Interviewer: The surface to cover is a patch of helices, rich in greasy and aromatic side chains with several positive charges among them. It belongs to a phasin protein from Rhodobacterales, one of a family known for coating bacterial storage granules. The binder is a 64-residue miniprotein. Here are the two starting sequences.
Target: MAKADDSALTELMKQTQAAVTLNPMLRPQIDQYWQMQEKMLREAEAFTKHWFERRHTATETALKASKDAMSGGSDPTDALKTMSDWQQHSMERLVEDFREWVELCSRCAGHVTRAEVEAEVDGLKRTAKQVAASTNTKHSTPV
Starting binder: NYEKYRKETIKAAFSDAREAKKLIKNPGSIGASVVKSILLQQLIEFSPAMDEDEVEEFLSILSS

Here is the predicted structure of the unmutated complex.
């Protein structure tokens, strides 16, 4: 038992010298961290750009749908169809907003794989589609 | 840059909402109800980027 002391001090000194020598060897890990930070900033910028693009689409199409609804004459069925179509596209934009936000958060947290995020989004899309197709539609999404 | 895009996007939404409201000639018509429903849903889409004063201002367009 006592002979480990001399060997342990020698090993500690070698490990300390290896850690100092390995400062250049830590550079690839530091570079990977900064590359990951840059990638996440690019993804946040892309998320923001896509979000505003969808808001721009909503604005343009809302005015067009409003014009169509007021110009359809006396036929209320055409006005209601215009509303239903526009609102469906609005719900699709909101789903995409949520999907991209969850994916962005997943990359930042590092806990949720892309496959798990895609599975959750696909489930939400199927549920929203089934609810929209039902004539006895529920008014609220389950909490 | 975010604040600049937010203000421009909201300003465009307000301008279009006021123009859509001007299209309403028969306030009791189905068409007028459809326009109001579309504008309300547009507010819901935009609400994450709006403060409380901006939301109230948008709602005032719908109610006037």
């Amino acid at each position: 038992m006592a002979k480990a002391d001399d060997s342990a001090l020698t090993e500690l000194m070698k490990q300390t010298q290896a850690a100092v020598t390995l400062n250049p060897m830590l550079r690839p890990q530091i570079d990977q961290y900064w590359q990951m930070q840059e990638k996440m900033l690019r993804e946040a910028e892309a998320f923001t750009k896509h979000w505003f693009e969808r808001r721009h689409t909503a604005t343009e199409t809302a005015l067009k749908a409003s014009k169509d609804a007021m110009s359809g004459g006396s036929d209320p069925t055409d006005a209601l169809k215009t509303m239903s179509d526009w609102q469906q596209h609005s719900m699709e934009r909101l789903v995409e907003d949520f999907r991209e936000w969850v994916e962005l958060c997943s990359r930042c947290a590092g806990h949720v794989t892309r496959a798990e995020v895609e599975a959750e989004v696909d489930g939400l899309k199927r549920t929203a589609k089934q609810v929209a197709a039902s004539t006895n539609t529920k008014h609220s999404t389950p909490v | 840059n975010y604040e600049k895009y937010r203000k421009e996007t909201i300003k465009a939404a307000f301008s279009d909402a006021r123009e859509a409201k001007k299209l309403i000639k028969n306030p009791g018509s189905i068409g007028a109800s459809v326009v109001k429903s579309i504008l309300l849903q547009q507010l819901i889409e935009f609400s994450p980027a709006m403060d409380e004063d901006e939301v109230e201002e948008f709602l005032s367009i719908l109610s006037s």

Interviewer: How does the starting binder sit on that patch?

Designer: With two helices. In helix 1, the binder's Tyr2, Tyr5 and Thr9 lie against the target's Phe52, Asp16 and Glu19 reach the target's Leu63, and Leu23 meets Ser66, Lys67 and Met70. In helix 2, Ile30, Val34, Val35 and Ile38 cover a greasy strip that includes the target's Leu80, Met83 and Trp86. Binder Glu45 pairs its negative charge with the target's Arg55 and Arg93, and Pro48 and Ala49 rest on Trp51. All of this is computed: the complexes are predicted structures, and better or worse binding is judged from those models, not measured.

Interviewer: The first round pairs A12L in helix 1 with Q41G in helix 2. Does predicted binding survive intact?

Designer: Yes, and it is predicted to improve. Ala12 grazes the target's Thr59, and Leu12 only adds a light touch on His56. Gln41 lies on Trp86 and hydrogen-bonds to Ser90; Gly41 gives up nearly all of that. Elsewhere, binder Ser37 gains a hydrogen bond to Gln87 and Gln42 gains one to Thr59. Those new bonds may repay the loss at 41, but the two substitutions can't be separated. Both go into the template.

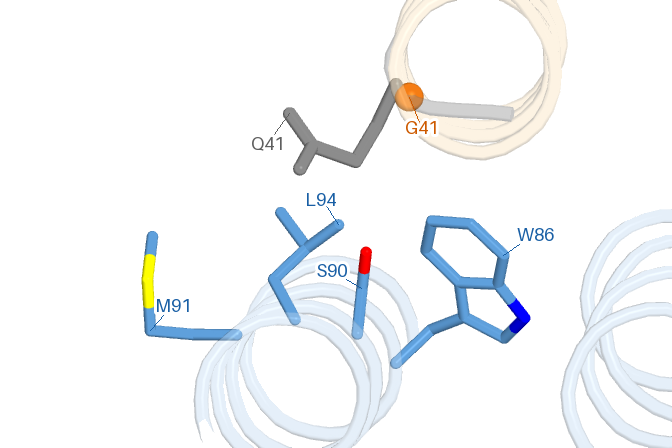
Close-up of Q41G on the binder, old side chain gray and new one orange, with the target's Trp86, Ser90, Met91 and Leu94 in blue. Throughout, dashed lines are the polar contacts of just the one model drawn; the description keeps to bonds found in a majority of the models.

Interviewer: Quick sanity check on E19M with G41M, which puts a long side chain where the glycine now is: gain, loss, or wash?

Designer: Loss, by prediction. Met19 still rests on the target's Leu63, as Glu19 does. Met41 packs against Trp86, Ser90 and Met91, far more than Gly41 touches, yet Ser37 loses its hydrogen bond to Gln87. So added contact at 41 doesn't bring better predicted binding, and the contacts alone don't say why. The template keeps Glu19 and Gly41.

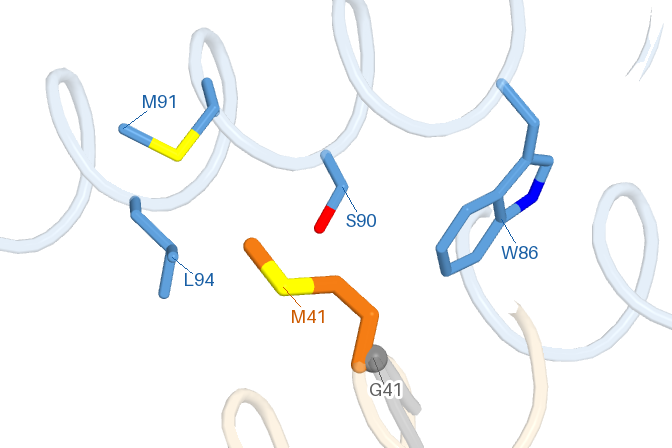
Close-up of G41M on the binder, with the target's Trp86, Ser90, Met91 and Leu94.

Interviewer: Next, Y5W in helix 1 together with V34I in helix 2. What's that likely to do to predicted binding?

Designer: Likely diminish it, and by a large margin in the predictions. Tyr5 packs on the target's Phe52; Trp5 spreads over Phe52 and also the target's Glu45, Thr48 and Lys49. Ile34 keeps all of Val34's neighbours: Ala69, Ala79, Leu80 and Met83. What disappears is Ser37's contact with Met83 and its hydrogen bond to Gln87. Perhaps the bulkier tryptophan shifts the binder slightly, but this pair can't prove it. The template is unchanged.

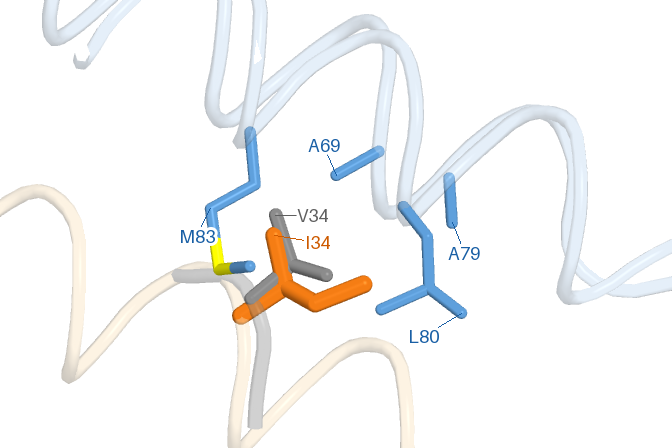
Close-up of V34I on the binder, with the target's Ala69, Ala79, Leu80 and Met83.

Interviewer: E45Q comes alone. It keeps nearly the same shape but removes the charge. Does it sacrifice predicted binding strength?

Designer: Yes, a great deal of predicted strength is sacrificed. Glu45 forms salt bridges with the target's Arg55 and Arg93, packs on Arg55, Ser90 and Leu94, and hydrogen-bonds to Ser90. Gln45 keeps the Ser90 bond and the Leu94 contact but loses both salt bridges. Leu12 and Gln42 pick up some packing, which evidently doesn't compensate. The likely reason is charge: a neutral side chain can't pair with two arginines. Glu45 stays in the template.

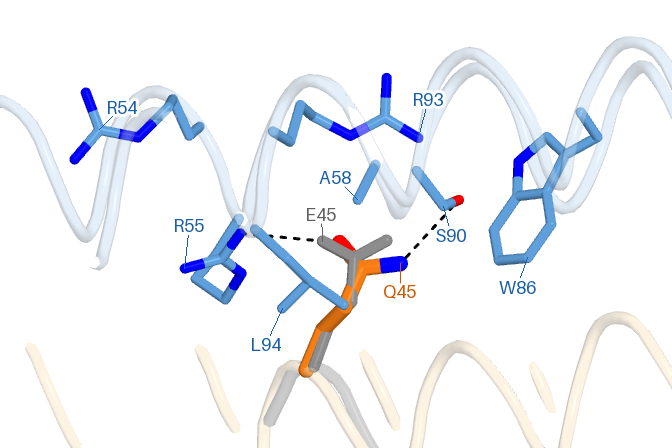
Close-up of E45Q on the binder, with the target's Arg54, Arg55, Ala58, Trp86, Ser90, Arg93 and Leu94.

Interviewer: The same position gets an aromatic in E45W, alongside N1Y at the loose front end. Would one expect that variant to bind the target less well than the template?

Designer: Yes, the models predict much weaker binding. Asn1 has no steady contact with the target to lose, whereas Glu45 has its two arginine partners. With both substitutions in, the model no longer settles on a definite placement, so there are no new contacts to read. Tryptophan is large and carries no negative charge, which plausibly hurts here, though N1Y can't be cleared. Neither is kept.

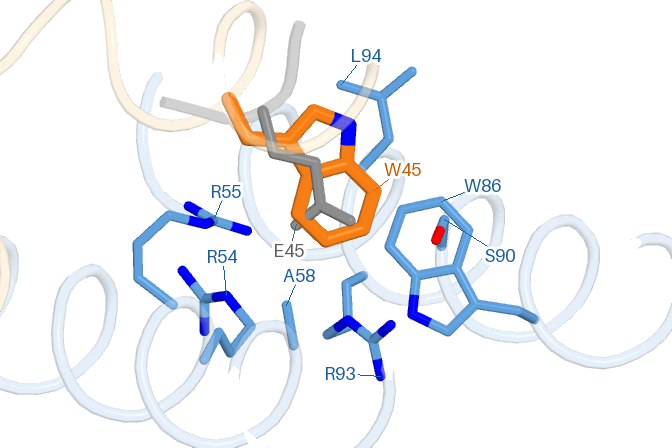
Close-up of E45W on the binder, with the target's Arg54, Arg55, Ala58, Trp86, Ser90, Arg93 and Leu94.

Interviewer: Then E45D, which does keep the charge, with L23I in helix 1. Is the variant predicted to bind the target worse?

Designer: Yes, far worse by prediction. Aspartate is negative but one carbon shorter than glutamate, so it may not reach the arginines as well. Leu23, which packs on the target's Ser66, Lys67 and Met70, becomes an isoleucine of equal size but different shape. The docked arrangement becomes uncertain, and the pair hides which substitution matters more. The template keeps Leu23 and Glu45.

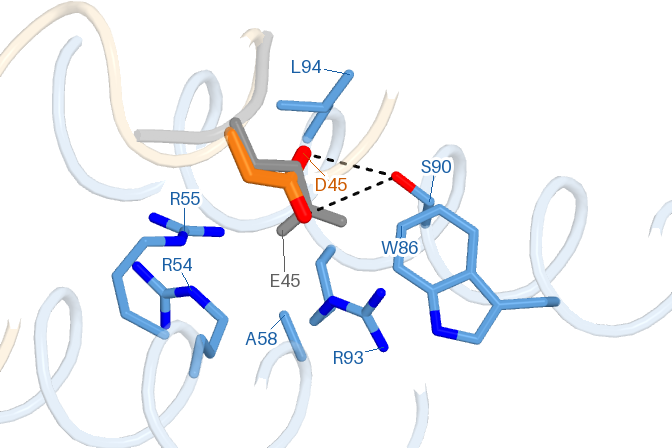
Close-up of E45D on the binder, with the target's Arg54, Arg55, Ala58, Trp86, Ser90, Arg93 and Leu94.

Interviewer: Q42L, alone, in helix 2: it trades a polar side chain for a greasy one. Does predicted binding survive intact?

Designer: Yes, and the prediction improves. Gln42 offers a hydrogen bond to the target's Thr59. Leu42 gives that up and instead packs on Ala58, Thr59, Ala62 and Trp86. Those neighbours are mostly nonpolar, so a greasy side chain probably suits them better than an amide. As the only substitution, it earns the credit, and Leu42 joins the template.

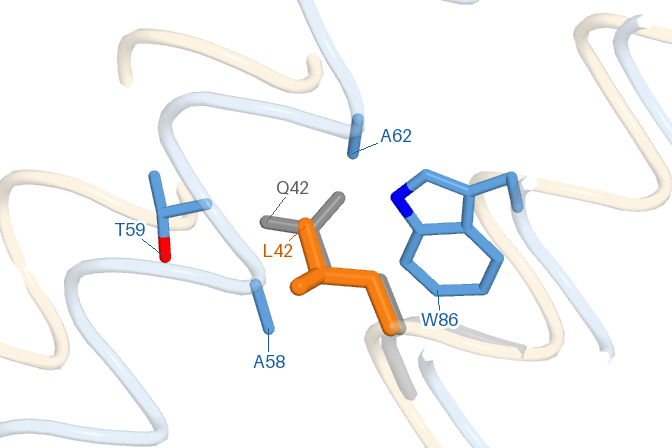
Close-up of Q42L on the binder, with the target's Ala58, Thr59, Ala62 and Trp86.

Interviewer: Back to helix 1 for F14L and D16R, the second of which reverses a charge. Gain, loss, or wash?

Designer: Gain, as modelled. Position 14 has no steady contact with the target before or after. Asp16 packs on the target's Thr59 and Leu63, and Arg16 touches the same two, while Leu42 loses its contact with Ala62. The contact list therefore doesn't explain the gain. One possibility is charge, since the target's acidic Glu60 lies close by and should prefer a positive neighbour. Both substitutions enter the template, with the credit shared.

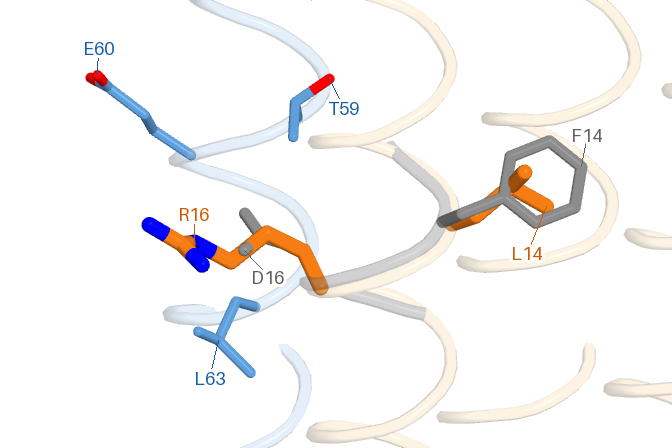
Close-up of D16R and F14L on the binder, with the target's Thr59, Glu60 and Leu63.

Interviewer: L12M comes with P48Q, near the end of helix 2. What's that likely to do to predicted binding?

Designer: Likely diminish it, with a large predicted drop. Leu12 only brushes the target's His56 and Thr59, but Pro48 packs on Trp51. After the change, the model finds no placement it can commit to. Exchanging a nonpolar proline for a polar glutamine beside a tryptophan is a plausible cause, but the Leu12 change came with it. The template keeps Leu12 and Pro48.

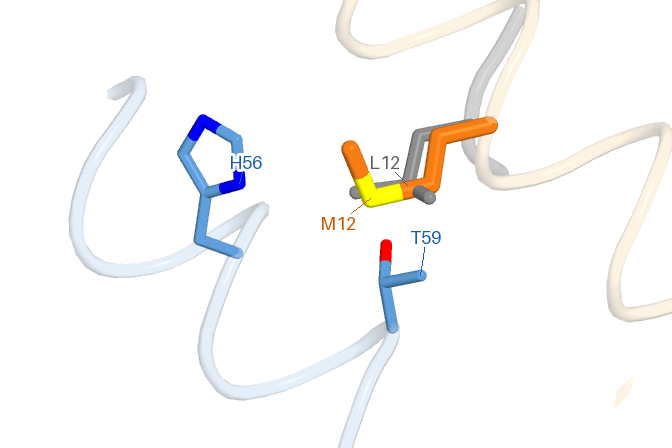
Close-up of L12M, laid onto the earlier design's pose, with the target's His56 and Thr59.

Interviewer: Y2L and F46N each remove an aromatic ring from the binder. Does the pair sacrifice predicted binding strength?

Designer: No, predicted strength is preserved, about level with the template. Tyr2 packs on the target's Thr48 and Phe52; Leu2 keeps Phe52 only. Asn46 still rests on Arg55, as Phe46 does. Tyr5 adds contact with His56, and Leu12 with Thr59. Leucine is still greasy enough for Phe52, which may be why little changes. With no gain, the template keeps Tyr2 and Phe46.

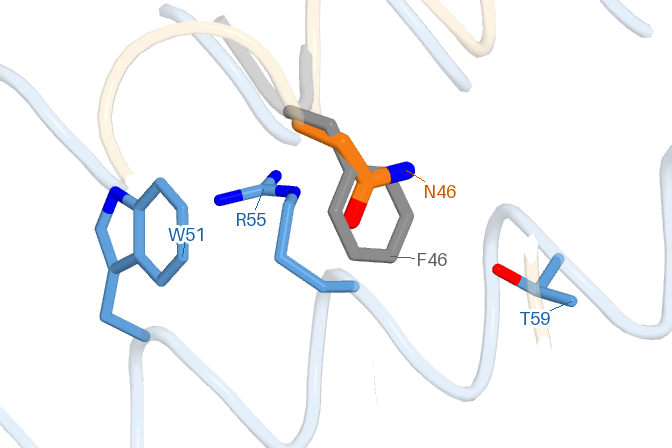
Close-up of F46N on the binder, with the target's Trp51, Arg55 and Thr59.

Interviewer: A32I is a single substitution that adds bulk near the start of helix 2. Would one expect it to bind the target less well than the template?

Designer: Yes, the models predict weaker binding. Ala32 only grazes the target's Met70, and the much larger Ile32 does no more than that. Meanwhile Ser37 loses its hydrogen bond to Gln87. The extra size seems to buy nothing at this spot and may disturb its surroundings. Ala32 stays.

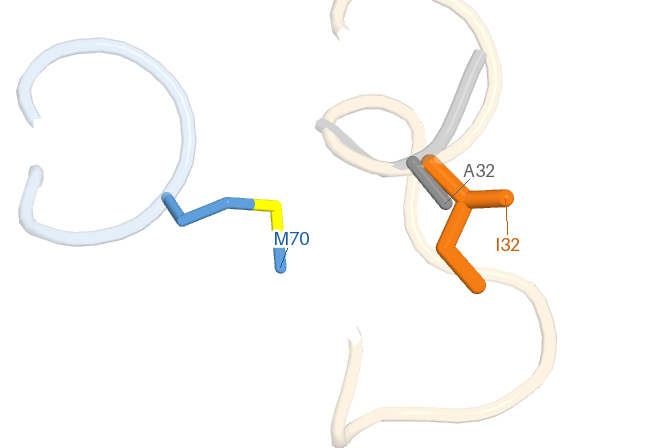
Close-up of A32I on the binder, with the target's Met70.

Interviewer: I30P puts a proline into helix 2, and I44L comes with it. Is that variant predicted to bind the target worse?

Designer: No, about equally, according to the models. Ile30 packs on the target's Pro76 and Leu80; Pro30 keeps Pro76 but loses Leu80, and Val34 lets go of Leu80 too. Position 44 has no steady target contact either way. Proline is usually tolerated in the first turn of a helix, which is where residue 30 sits, so that may be why the damage is small. The template is unchanged.

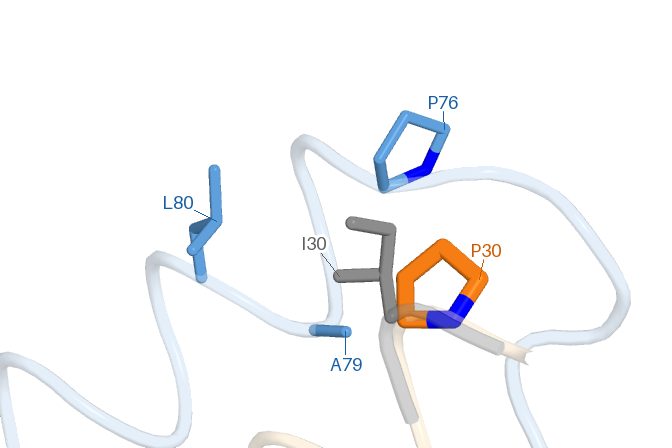
Close-up of I30P on the binder, with the target's Pro76, Ala79 and Leu80.

Interviewer: Y2K swaps the ring at position 2 for a positive charge, and S29A trims the loop between the helices. Does predicted binding survive intact?

Designer: No, it weakens badly in the predictions. Tyr2 has the target's Thr48 and Phe52 to pack on, while Ser29 barely reaches Met70. With both changed, the binder's position on the target is no longer clear. A charged lysine is a poor replacement for a ring against Phe52, so Y2K is the likelier culprit, though not a proven one. Tyr2 and Ser29 stay.

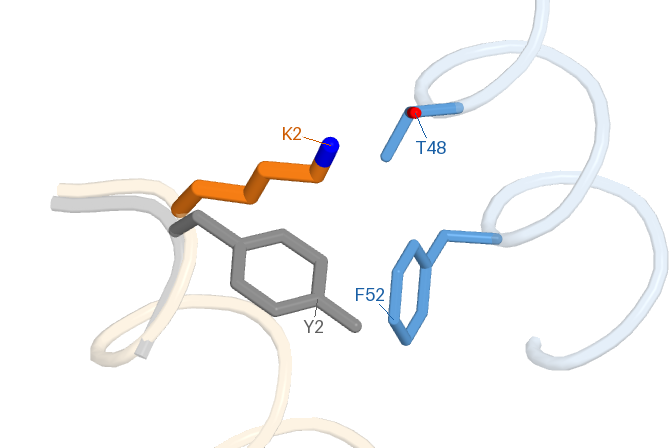
Close-up of Y2K, laid onto the earlier design's pose, with the target's Thr48 and Phe52.

Interviewer: V34I returns, this time by itself: gain, loss, or wash?

Designer: Wash, as predicted. Ile34 holds on to the target's Ala79, Leu80 and Met83 and loses Ala69, while Ile38 gains Met83. One greasy branched side chain stands in for another. This also throws suspicion on Y5W for the earlier drop with the same V34I, though the template was different then. Val34 remains.

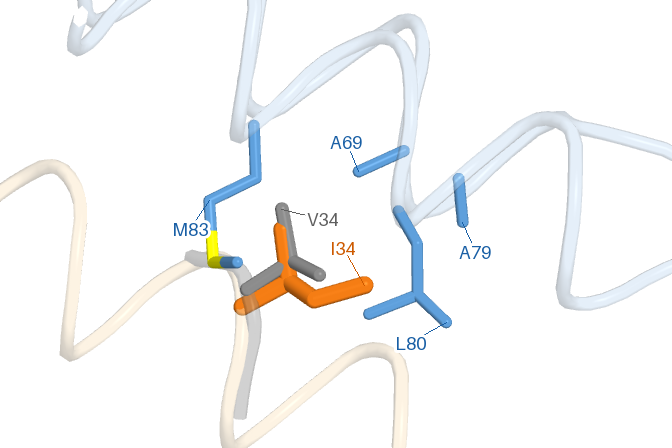
Close-up of V34I on the binder, with the target's Ala69, Ala79, Leu80 and Met83.

Interviewer: Y2R with A20F, one charged and one bulky, both in helix 1. What are they likely to do to predicted binding?

Designer: Likely diminish it, again by a wide predicted margin. Arg2 keeps the target's Thr48 but loses Phe52. Phe20 packs on Ala62 and Leu63, where Ala20 only skims Leu63 and Ser66. Leu42 gains Ala62 and Trp86, but Thr9 loses His56, and both Arg16 and Glu19 lose Leu63. Phe20 may be crowding out its neighbours on Leu63, on top of the lost ring at position 2. Neither is adopted.

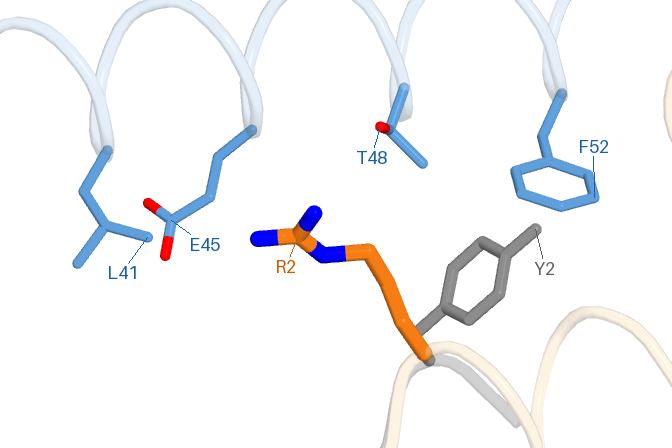
Close-up of Y2R on the binder, with the target's Leu41, Glu45, Thr48 and Phe52.

Interviewer: A20D and L42P put a charge in helix 1 and a proline in the middle of helix 2. Does that sacrifice predicted binding strength?

Designer: Yes, a large share of predicted strength is sacrificed. Leu42 packs on the target's Ala58 and Thr59, and Ala20 sits lightly by Leu63 and Ser66. With both replaced, no dependable docked arrangement emerges. Proline tends to break a helix when placed mid-way, which would upset everything helix 2 presents, but A20D may contribute. The template holds.

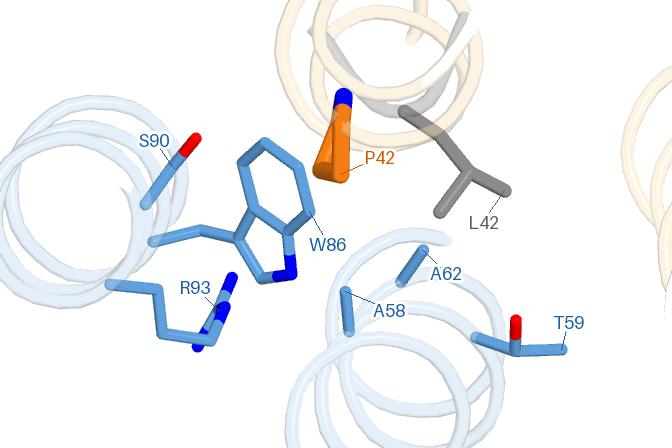
Close-up of L42P, laid onto the earlier design's pose, with the target's Ala58, Thr59, Ala62, Trp86, Ser90 and Arg93.

Interviewer: L23T and E45Y touch two positions already probed. Would one expect this variant to bind the target less well than the template?

Designer: Yes, the models predict far weaker binding. Thr23 is smaller and more polar than the leucine that packs on the target's Ser66, Lys67 and Met70. Tyr45 has no negative charge for Arg55 and Arg93. The model again can't place the binder with confidence, and either loss could be responsible. Leu23 and Glu45 stay.

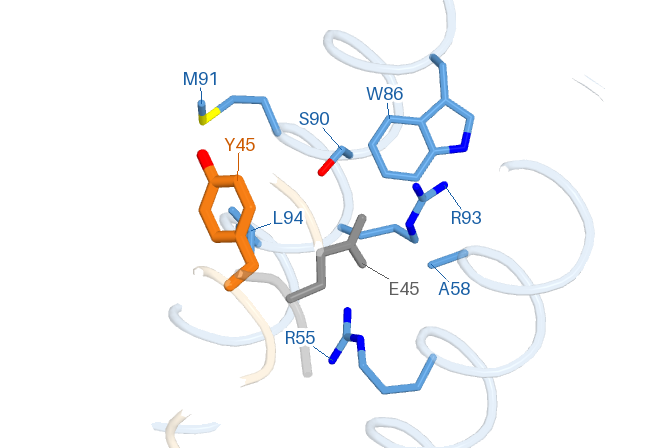
Close-up of E45Y, laid onto the earlier design's pose, with the target's Arg55, Ala58, Trp86, Ser90, Met91, Arg93 and Leu94.

Interviewer: Which design stands as the overall best, then?

Designer: The template from the F14L and D16R round. It carries A12L, F14L, D16R, Q41G and Q42L, and it is predicted to bind far better than the starting binder.
Best design: NYEKYRKETIKLALSRAREAKKLIKNPGSIGASVVKSILLGLLIEFSPAMDEDEVEEFLSILSS

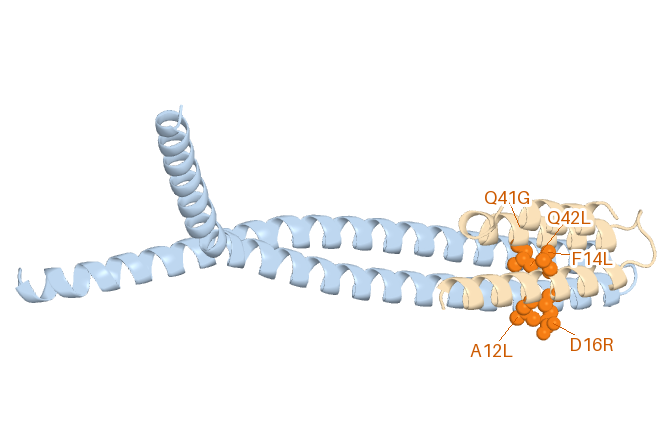
The whole final complex, target pale blue and binder pale orange, with the side chains that differ from the start shown as orange spheres.

Interviewer: So what does this target want from a binder?

Designer: Above all, the predictions favor glutamate at binder position 45, facing the target's Arg55 and Arg93. Gln45 fails alone, and Asp, Trp and Tyr fail in company, so both charge and length seem to count. Position 42 favors a greasy leucine over glutamine against Ala58 and Thr59; avoid proline there, though that test included A20D.

Position 2 needs something greasy for Phe52. Tyrosine and leucine both serve, while lysine and arginine each accompany a large predicted drop. Position 34 accepts valine or isoleucine, and position 30 tolerates isoleucine or proline. Keeping Leu23 on Met70 and Pro48 on Trp51 looks prudent, but their replacements were never tested alone.

Interviewer: And where does bulk hurt?

Designer: At position 32, where isoleucine alone is predicted to be worse than alanine. Positions 41 and 20 also seem to prefer small residues, and Tyr5 looks better than tryptophan, but those results come from paired substitutions. Arg16 likewise shares its gain with Leu14. The broader lesson is that more contact isn't automatically better: Met41 and Trp5 both touch more of the target, and both variants are predicted to bind less well.